Designing a minibinder against an abortive infection protein

The target is an abortive infection family protein from Lactobacillaceae, or possibly one domain of it.

Target sequence: MNLKQPPKVLVDPAEIMNIGYVKKILNNAKEDLLNNDLDSVVTKSRTIIETVFIAILRKHQIDFKENGDIGHYRSLVNKTLGMKPDNRWDKNVSSLISGLNKIVDSITTMRNINSDSHGSSNRVKINEAEAELILNSAVNISVYSLRVDGRKEKIVLILRKHPTNEI

The site is a mostly helical surface, which an 87-residue minibinder meets chiefly through its first helix.

Starting binder sequence: SRSEFLKELNGILEGQIEIAIAALIIENGEEPTPEELAEIFVSLGLNSASEVERILETYEKNEVYAPIFSDPKAILEAFEKAERERQ

Predicted structure:
Amino acid sequence: MNLKQPPKVLVDPAEIMNIGYVKKILNNAKEDLLNNDLDSVVTKSRTIIETVFIAILRKHQIDFKENGDIGHYRSLVNKTLGMKPDNRWDKNVSSLISGLNKIVDSITTMRNINSDSHGSSNRVKINEAEAELILNSAVNISVYSLRVDGRKEKIVLILRKHPTNEI
Amino acid sequence: SRSEFLKELNGILEGQIEIAIAALIIENGEEPTPEELAEIFVSLGLNSASEVERILETYEKNEVYAPIFSDPKAILEAFEKAERERQ
């Protein structure tokens, strides 16, 4: 009696977004790239970023409206990750925020350019190398945001007595 | 338009450069060497010295990055070396 399957789905929502769901979206985007479905690569690139930002905000129990406003999610993520300057690293934190903003804004604008052109011959054609750059950029910003989030939690645990967690 | 799209691709490239530099500084506790900067440029797909020169000029008046890019000759030499070694 006893042997309930360990519930894989009872993990922290951030773990689900970090491990399984983001990897699935990425693999689907790689398949889209191989199938020359380059507009779908751009759409999935935005979805990867949005998914990671929402996961970070939910993990920290931040109130927000889940309305697709990635710029707002980015602003909240920057605040949540404690972007208050440190003596040694305040310029580097500002630089990280600037890079995140540029990538997020550019991917958002690219989707808007294609949406404004949909249904006509004005649709911007992209090539495989451009789609791959966009996808890799979305992965990079997502992984780096998760890494920063993990480091912030680690720093807090070091500065305060670590509560005993059973996991 | 294609022109608007290419502007946004350039924005992505700049964002990637800035994130990569910030990551190195945070991880290493030091500003990147010319060799590390060159490796960033190569990994991002820059394949000519003129592209690297354009990037360095973009940041010439930037208070954060101008000091980091303070030796453009060394960065260009490191880039050209890294490019040769990848072939």
């Amino acid at each position: 009696m006893n042997l309930k399957q360990p519930p894989k789905v009872l993990v922290d929502p951030a773990e689900i977004m970090n491990i399984g769901y983001v990897k699935k979206i990425l693999n689907n985007a790689k398949e889209d790239l191989l199938n020359n479905d380059l507009d779908s690569v751009v759409t999935k690139s935005r979805t990867i970023i949005e998914t990671v930002f929402i996961a970070i905000l939910r993990k920290h129990q931040i109130d927000f409206k889940e309305n697709g406003d990635i710029g707002h999610y980015r602003s909240l993520v920057n605040k949540t990750l404690g972007m208050k300057p440190d003596n040694r690293w305040d310029k580097n934190v500002s630089s990280l925020i600037s890079g995140l903003n540029k990538i997020v804004d550019s991917i958002t604008t690219m989707r808007n350019i294609n949406s404004d052109s949909h249904g006509s011959s004005n649709r911007v054609k992209i090539n495989e190398a451009e789609a791959e750059l966009i996808l890799n950029s979305a992965v990079n910003i997502s992984v780096y945001s998760l890494r920063v989030d993990g480091r912030k939690e680690k720093i807090v645990l070091i500065l305060r007595k670590h509560p005993t967690n059973e996991i | 338009s294609r022109s608007e799209f290419l502007k946004e691709l350039n924005g992505i490239l700049e964002g990637q450069i800035e994130i990569a530099i910030a990551a190195l500084i945070i991880e290493n506790g030091e500003e990147p060497t010319p060799e590390e900067l060159a490796e960033i440029f190569v990994s991002l797909g820059l394949n000519s010295a003129s592209e690297v020169e354009r990037i360095l000029e973009t940041y010439e008046k930037n208070e954060v990055y101008a000091p980091i890019f303070s030796d453009p000759k060394a960065i260009l030499e490191a880039f050209e070396k890294a490019e040769r070694e990848r072939q």

At the start, binder F5, L9 and I12 gather around target M110, and binder I19 lies against target L96, G99 and L100. Binder R2 forms a salt bridge with target E130, and binder E14 and E18 do so with target K102. Every structure here, and every gain, loss or tie, comes from calculation rather than measurement. Replacements always refer to the binder, and each variant is built on the running best and compared with it.

Problem: What does Q16R, in the middle of helix 1, do to the starting design?

Solution: Predicted binding is much weaker. Binder Q16 packs against target I103 and S137 and hydrogen bonds to S137. Arginine is longer and charged, and may fit poorly in this setting, but the variant has no reliable pose to inspect. The starting design stays.

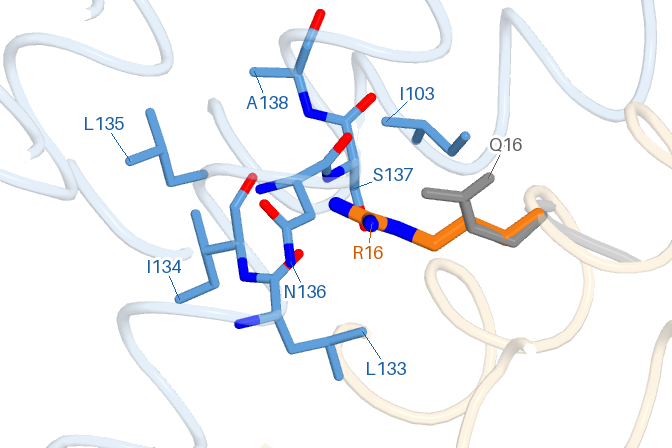
Q16R overlaid on the earlier pose near target I103 and S137, with the old side chain gray, the new one orange and target residues blue. The close-ups each come from a single predicted structure, whose polar contacts are dashed; a bond that most other predictions lack is treated as absent in the text.

Problem: How does R2E/E4D/E18L/G29N fare?

Solution: It is strongly disfavored by the calculation, with no dependable placement. Binder R2 pairs with target E130 and hydrogen bonds to the backbone of K125, while binder E18 pairs with target K102. Glutamate at 2 would face a like charge, and leucine at 18 cannot form a salt bridge. These are plausible causes, since binder E4 and G29 only graze the target, but no replacement is isolated.

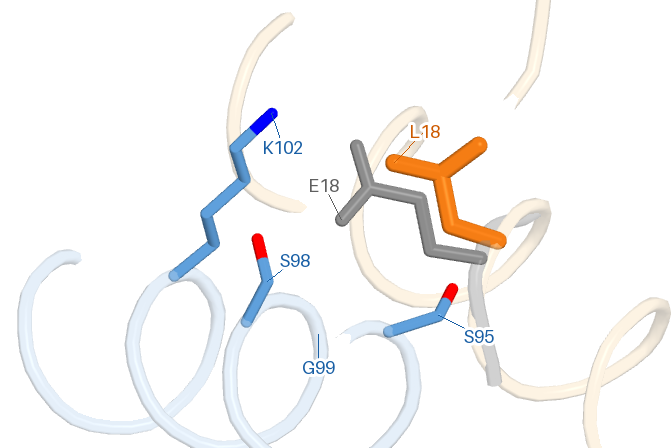
E18L overlaid on the earlier pose near target S98, G99 and K102.

Problem: What if two helix 1 glutamates become serine, in E8S/E14S?

Solution: The variant underperforms badly in silico. Binder E8 hydrogen bonds to target S106 and packs against S106, T109 and M110, and binder E14 bridges to target K102. Short, neutral serines would probably give up both the packing and the charge pair, although no trustworthy complex emerges to show it.

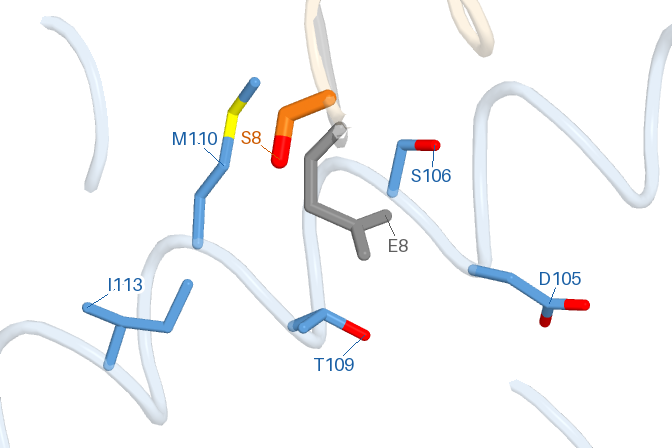
E8S overlaid on the earlier pose near target S106, T109 and M110.

Problem: What comes of E4I/L9I/A22F/A23V, all in helix 1?

Solution: This is expected to be a weaker binder, and its pose is uncertain. Binder L9 rests on target M110, E130 and I134, and binder A22 on target L96, while positions 4 and 23 offer little contact. Phenylalanine may crowd position 22, and beta-branched residues suit helices less well, but the causes cannot be separated.

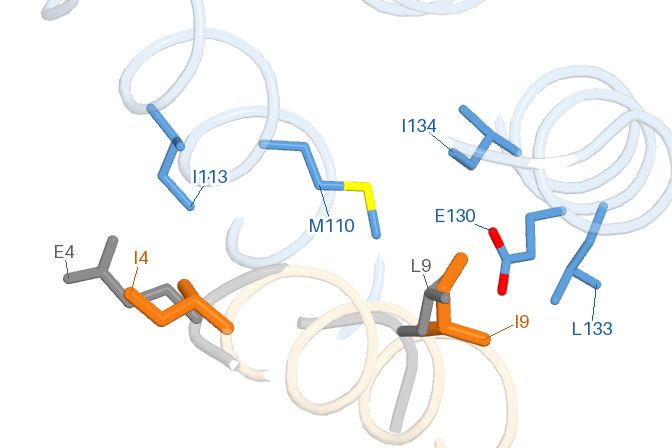
L9I and E4I with target M110, I113, E130 and I134.

Problem: And L9E on its own?

Solution: The calculation disfavors it and finds no secure pose. A carboxylate would replace the leucine between nonpolar target M110 and I134, next to acidic E130. The likely costs are burying a charge and repelling a neighbor.

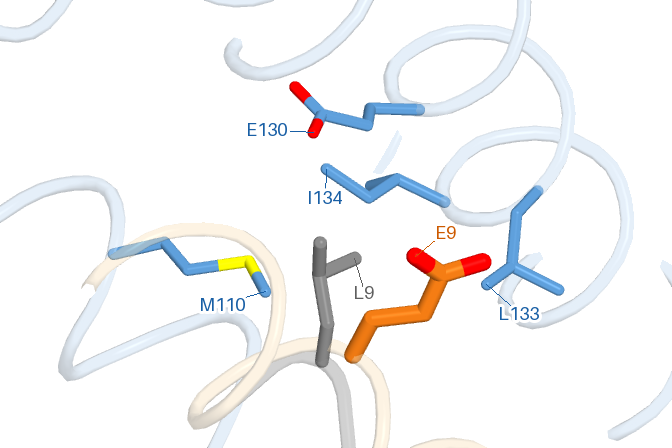
L9E overlaid on the earlier pose among target M110, E130, L133 and I134.

Problem: What is the effect of S1V/E4L/I12T/A23D?

Solution: Predicted binding is far weaker, and the binder is not reliably placed. Of these binder residues only I12 has substantial contact, with target S106 and M110. Smaller, more polar threonine may fill that space poorly, though the other replacements could share the blame.

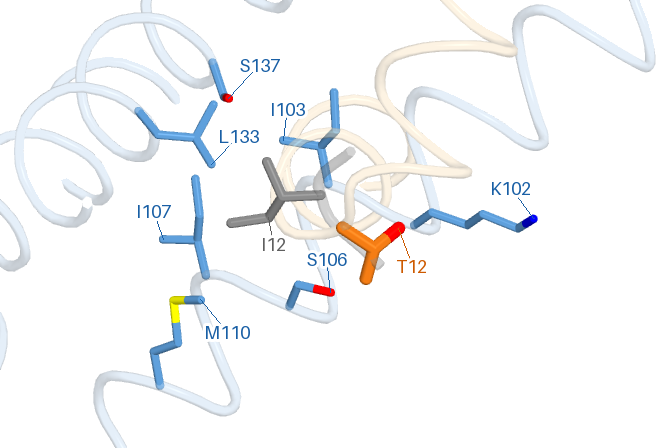
I12T overlaid on the earlier pose near target S106, I107 and M110.

Problem: How do two aspartates in helix 1, Q16D/I19D, compare?

Solution: They underperform by a wide margin in silico, leaving no credible pose. Aspartate may be too short to reach target S137 as binder Q16 does. In place of binder I19, it would press a charge against nonpolar target L96 and L100. Either could account for the loss.

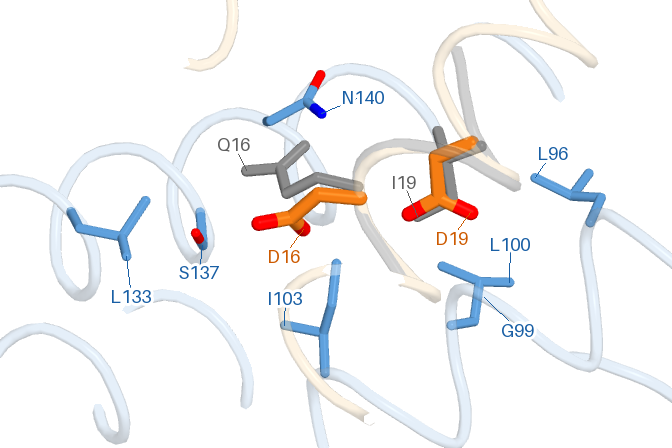
Q16D and I19D overlaid on the earlier pose near target L96, L100, I103 and S137.

Problem: What does A22S, late in helix 1, do?

Solution: It is favored by the calculation. Alanine and serine both pack against target L96, so the contacts do not explain the gain. Serine stays small while adding a hydroxyl, which may suit a spot near polar target N92 and S95. A22S is carried forward into the running best.

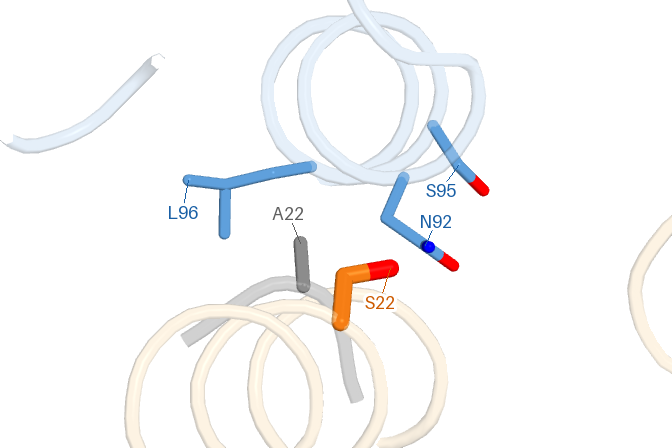
A22S beside target N92, S95 and L96.

Problem: What follows from S1Y/I12M/I19Y/A23F?

Solution: The variant is expected to be a much weaker binder, with no settled pose. Binder I12 now sits among target S106, I107, M110 and L133, and binder I19 still covers target L96, G99 and L100. Binder S1 and A23 just brush the surface. Flexible methionine and the bulky rings may fit badly, with no single culprit identifiable.

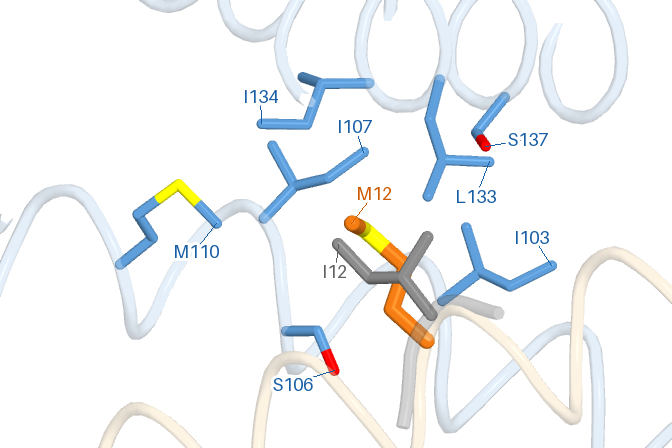
I12M among target S106, I107, M110 and L133.

Problem: What about L9I/V64Y, pairing a helix 1 replacement with one in a loop?

Solution: Predicted binding is much stronger. Binder I9 keeps leucine's contacts with target M110, E130 and I134 but loses L133. Binder V64 only skims target S95, whereas Y64 packs against K91, N92 and S95 and hydrogen bonds to N92. A ring tipped with a hydroxyl suits this polar edge, so the tyrosine is the likelier source of the gain, though it is not tested alone. Isoleucine at 9, part of an earlier weaker variant, is evidently acceptable here. Both join the running best.

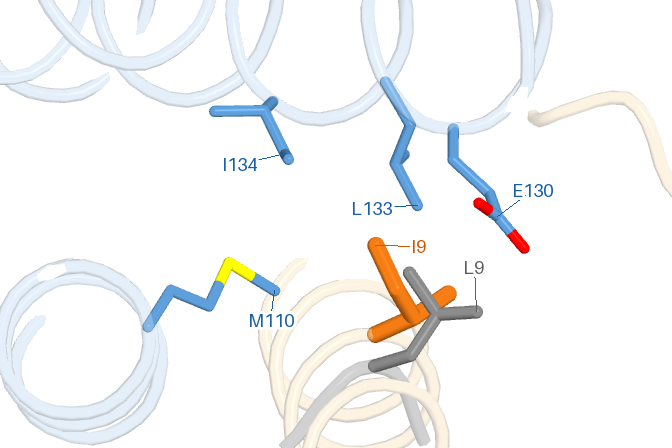
L9I among target M110, E130, L133 and I134.

Problem: Does shortening a helix 1 side chain with I19V matter?

Solution: Predicted binding is essentially unchanged. Valine meets the same target residues, L96, G99 and L100, while binder I12 gains contact with target I107 and binder I26 with target L96. A slightly smaller branched hydrocarbon seems sufficient. The running best keeps I19.

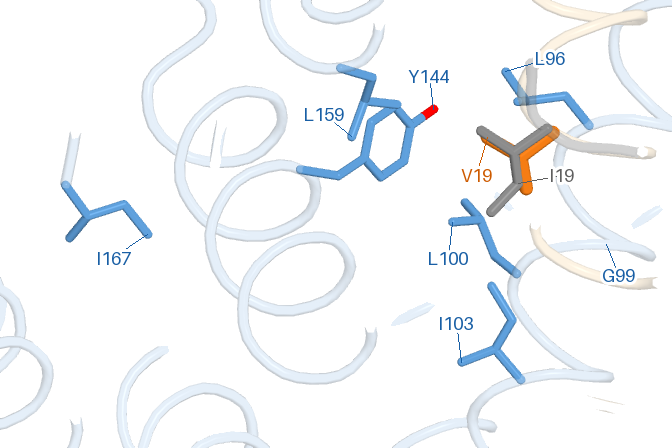
I19V near target L96, G99, L100 and I103.

Problem: How does G11R/Q16R, with two arginines in helix 1, perform?

Solution: The calculation strongly disfavors it and cannot place it with confidence. Binder G11 lies just within reach of target K102 and S106, where arginine would add bulk and a like charge beside the lysine. Binder Q16 now hydrogen bonds to both target S137 and N140, an arrangement arginine may disturb. Their shares of the loss are unknown.

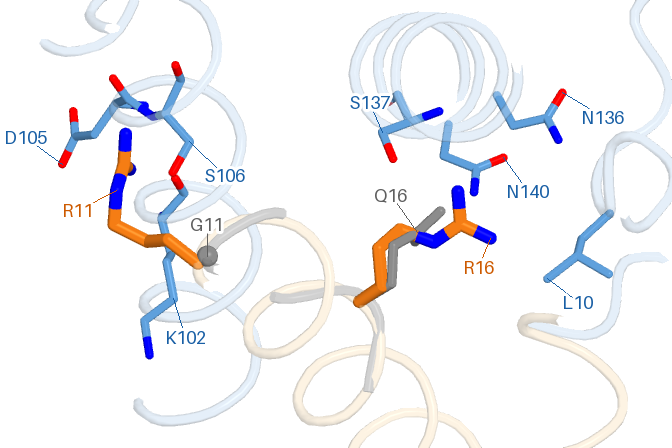
G11R and Q16R overlaid on the earlier pose near target K102, S106, S137 and N140.

Problem: What happens at position 22 with S22Y?

Solution: It underperforms heavily in silico. In the running best, binder S22 packs against target S95 and L96 and hydrogen bonds to S95. Tyrosine loses that bond and lies against N92, V93 and L96. Meanwhile binder I26 loses target N92 and V93, and binder Y64 loses its packing on N92. The ring appears to displace its neighbors, consistent with the earlier loss in the variant containing A22F.

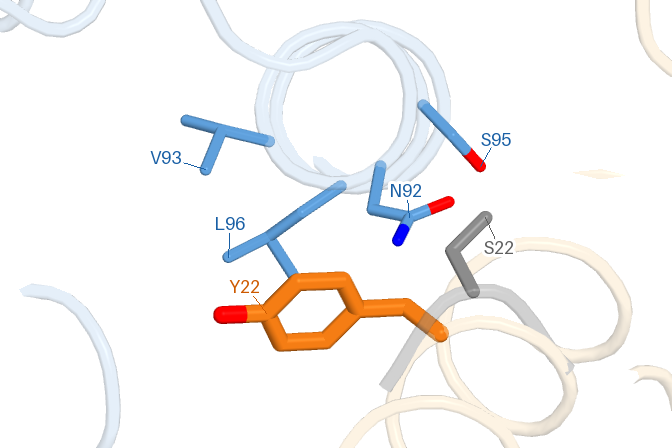
S22Y with target N92, V93, S95 and L96.

Problem: What does the loop replacement G45L do?

Solution: Predicted binding is far weaker, and the pose becomes unreliable. Binder G45 has no persistent target contact, so the interface offers no explanation. Glycine can adopt backbone angles that strain other residues, and the binder's own fold may depend on that.

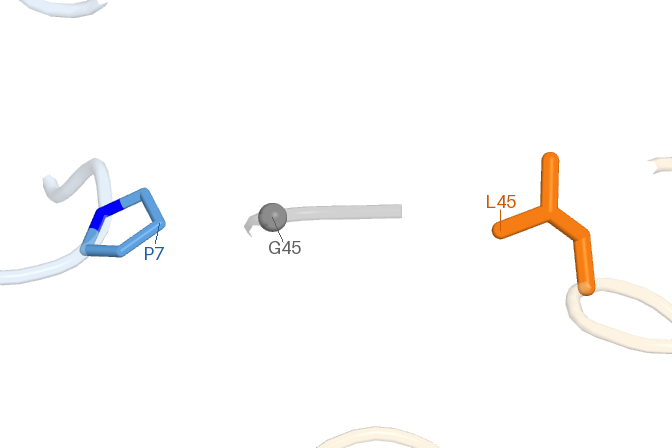
G45L overlaid on the earlier pose, with target P7.

Problem: How does E4H/L6I/G45E/Y65N, spread across the binder, fare?

Solution: It is expected to be a far weaker binder, again without a firm pose. Binder E4 packs against target I113, binder L6 grazes target E130, and binder Y65, in helix 4, hydrogen bonds to target S95, which shorter asparagine may not reach. Losing G45 could be enough, given the previous variant, but this combination cannot establish that.

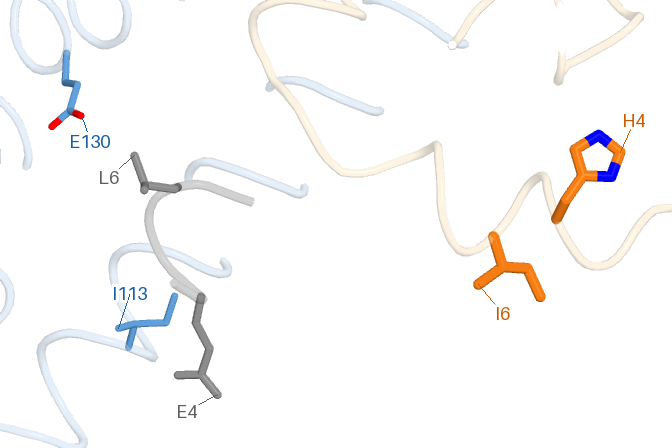
E4H and L6I overlaid on the earlier pose near target I113 and E130.

Problem: What is the result of E8L/Q16R/E27K/E53K, in helices 1 and 3?

Solution: It outperforms the running best in silico. Binder L8 gives up glutamate's hydrogen bonds to target S106 but keeps the packing on S106, T109 and M110 and adds I113, which suits a nonpolar side chain. Binder R16 still packs against target I103 and hydrogen bonds to S137, though it loses the bond to N140. Binder K27 merely brushes target P163, K53 makes no lasting contact, and binder I12 gains target I107. No replacement can take sole credit. Q16R appears in two large losses and in this gain, so its effect seems to depend on the surrounding sequence. All four are kept.

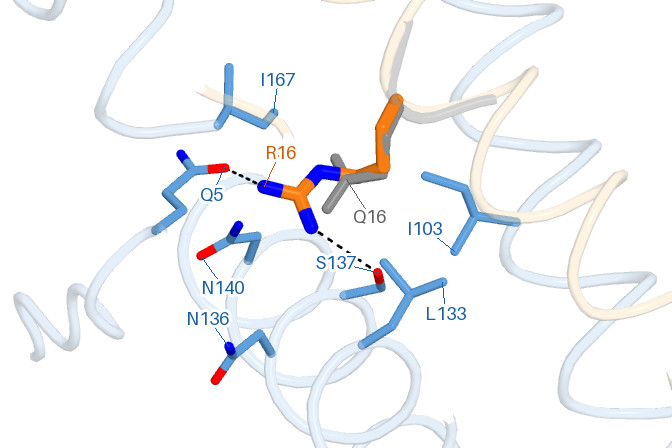
Q16R near target I103, L133, S137 and N140.

The overall best design carries E8L/L9I/Q16R/A22S/E27K/E53K/V64Y. Its predicted binding is much stronger than that of the start, and its interface is modelled with confidence.

Final binder sequence: SRSEFLKLINGILEGRIEIAISALIIKNGEEPTPEELAEIFVSLGLNSASEVKRILETYEKNEYYAPIFSDPKAILEAFEKAERERQ

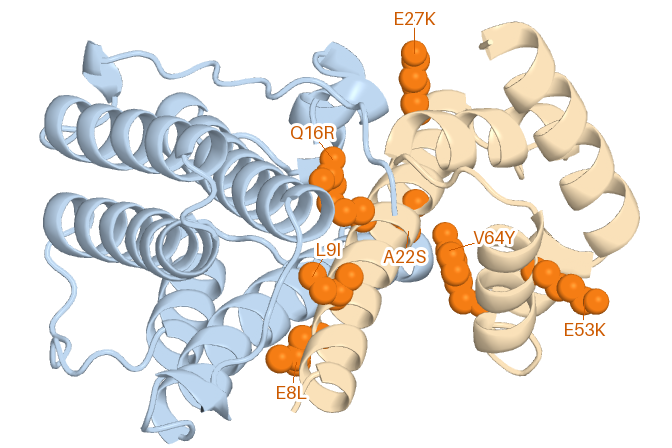
The final complex, with the target pale blue, the binder pale orange and side chains that differ from the start as orange spheres.

What does this target want? The predictions favor nonpolar side chains at binder positions 5, 8, 9 and 12, covering target M110 and its neighbors, and isoleucine or valine at 19 against target G99 and L100. The favored designs retain R2 opposite target E130 and E14 and E18 opposite target K102. Position 16 hydrogen bonds to target S137, through glutamine or, in the final background only, arginine. Near target N92 and S95, the predictions favor a small serine at 22 and tyrosine at 64, with I25, I26 and Y65 retained alongside. They argue against an acid at 9, a large ring at 22 and replacing G45. On the weaker evidence of combined replacements, they also discourage an acid at 19, changing I12 and removing the salt bridges.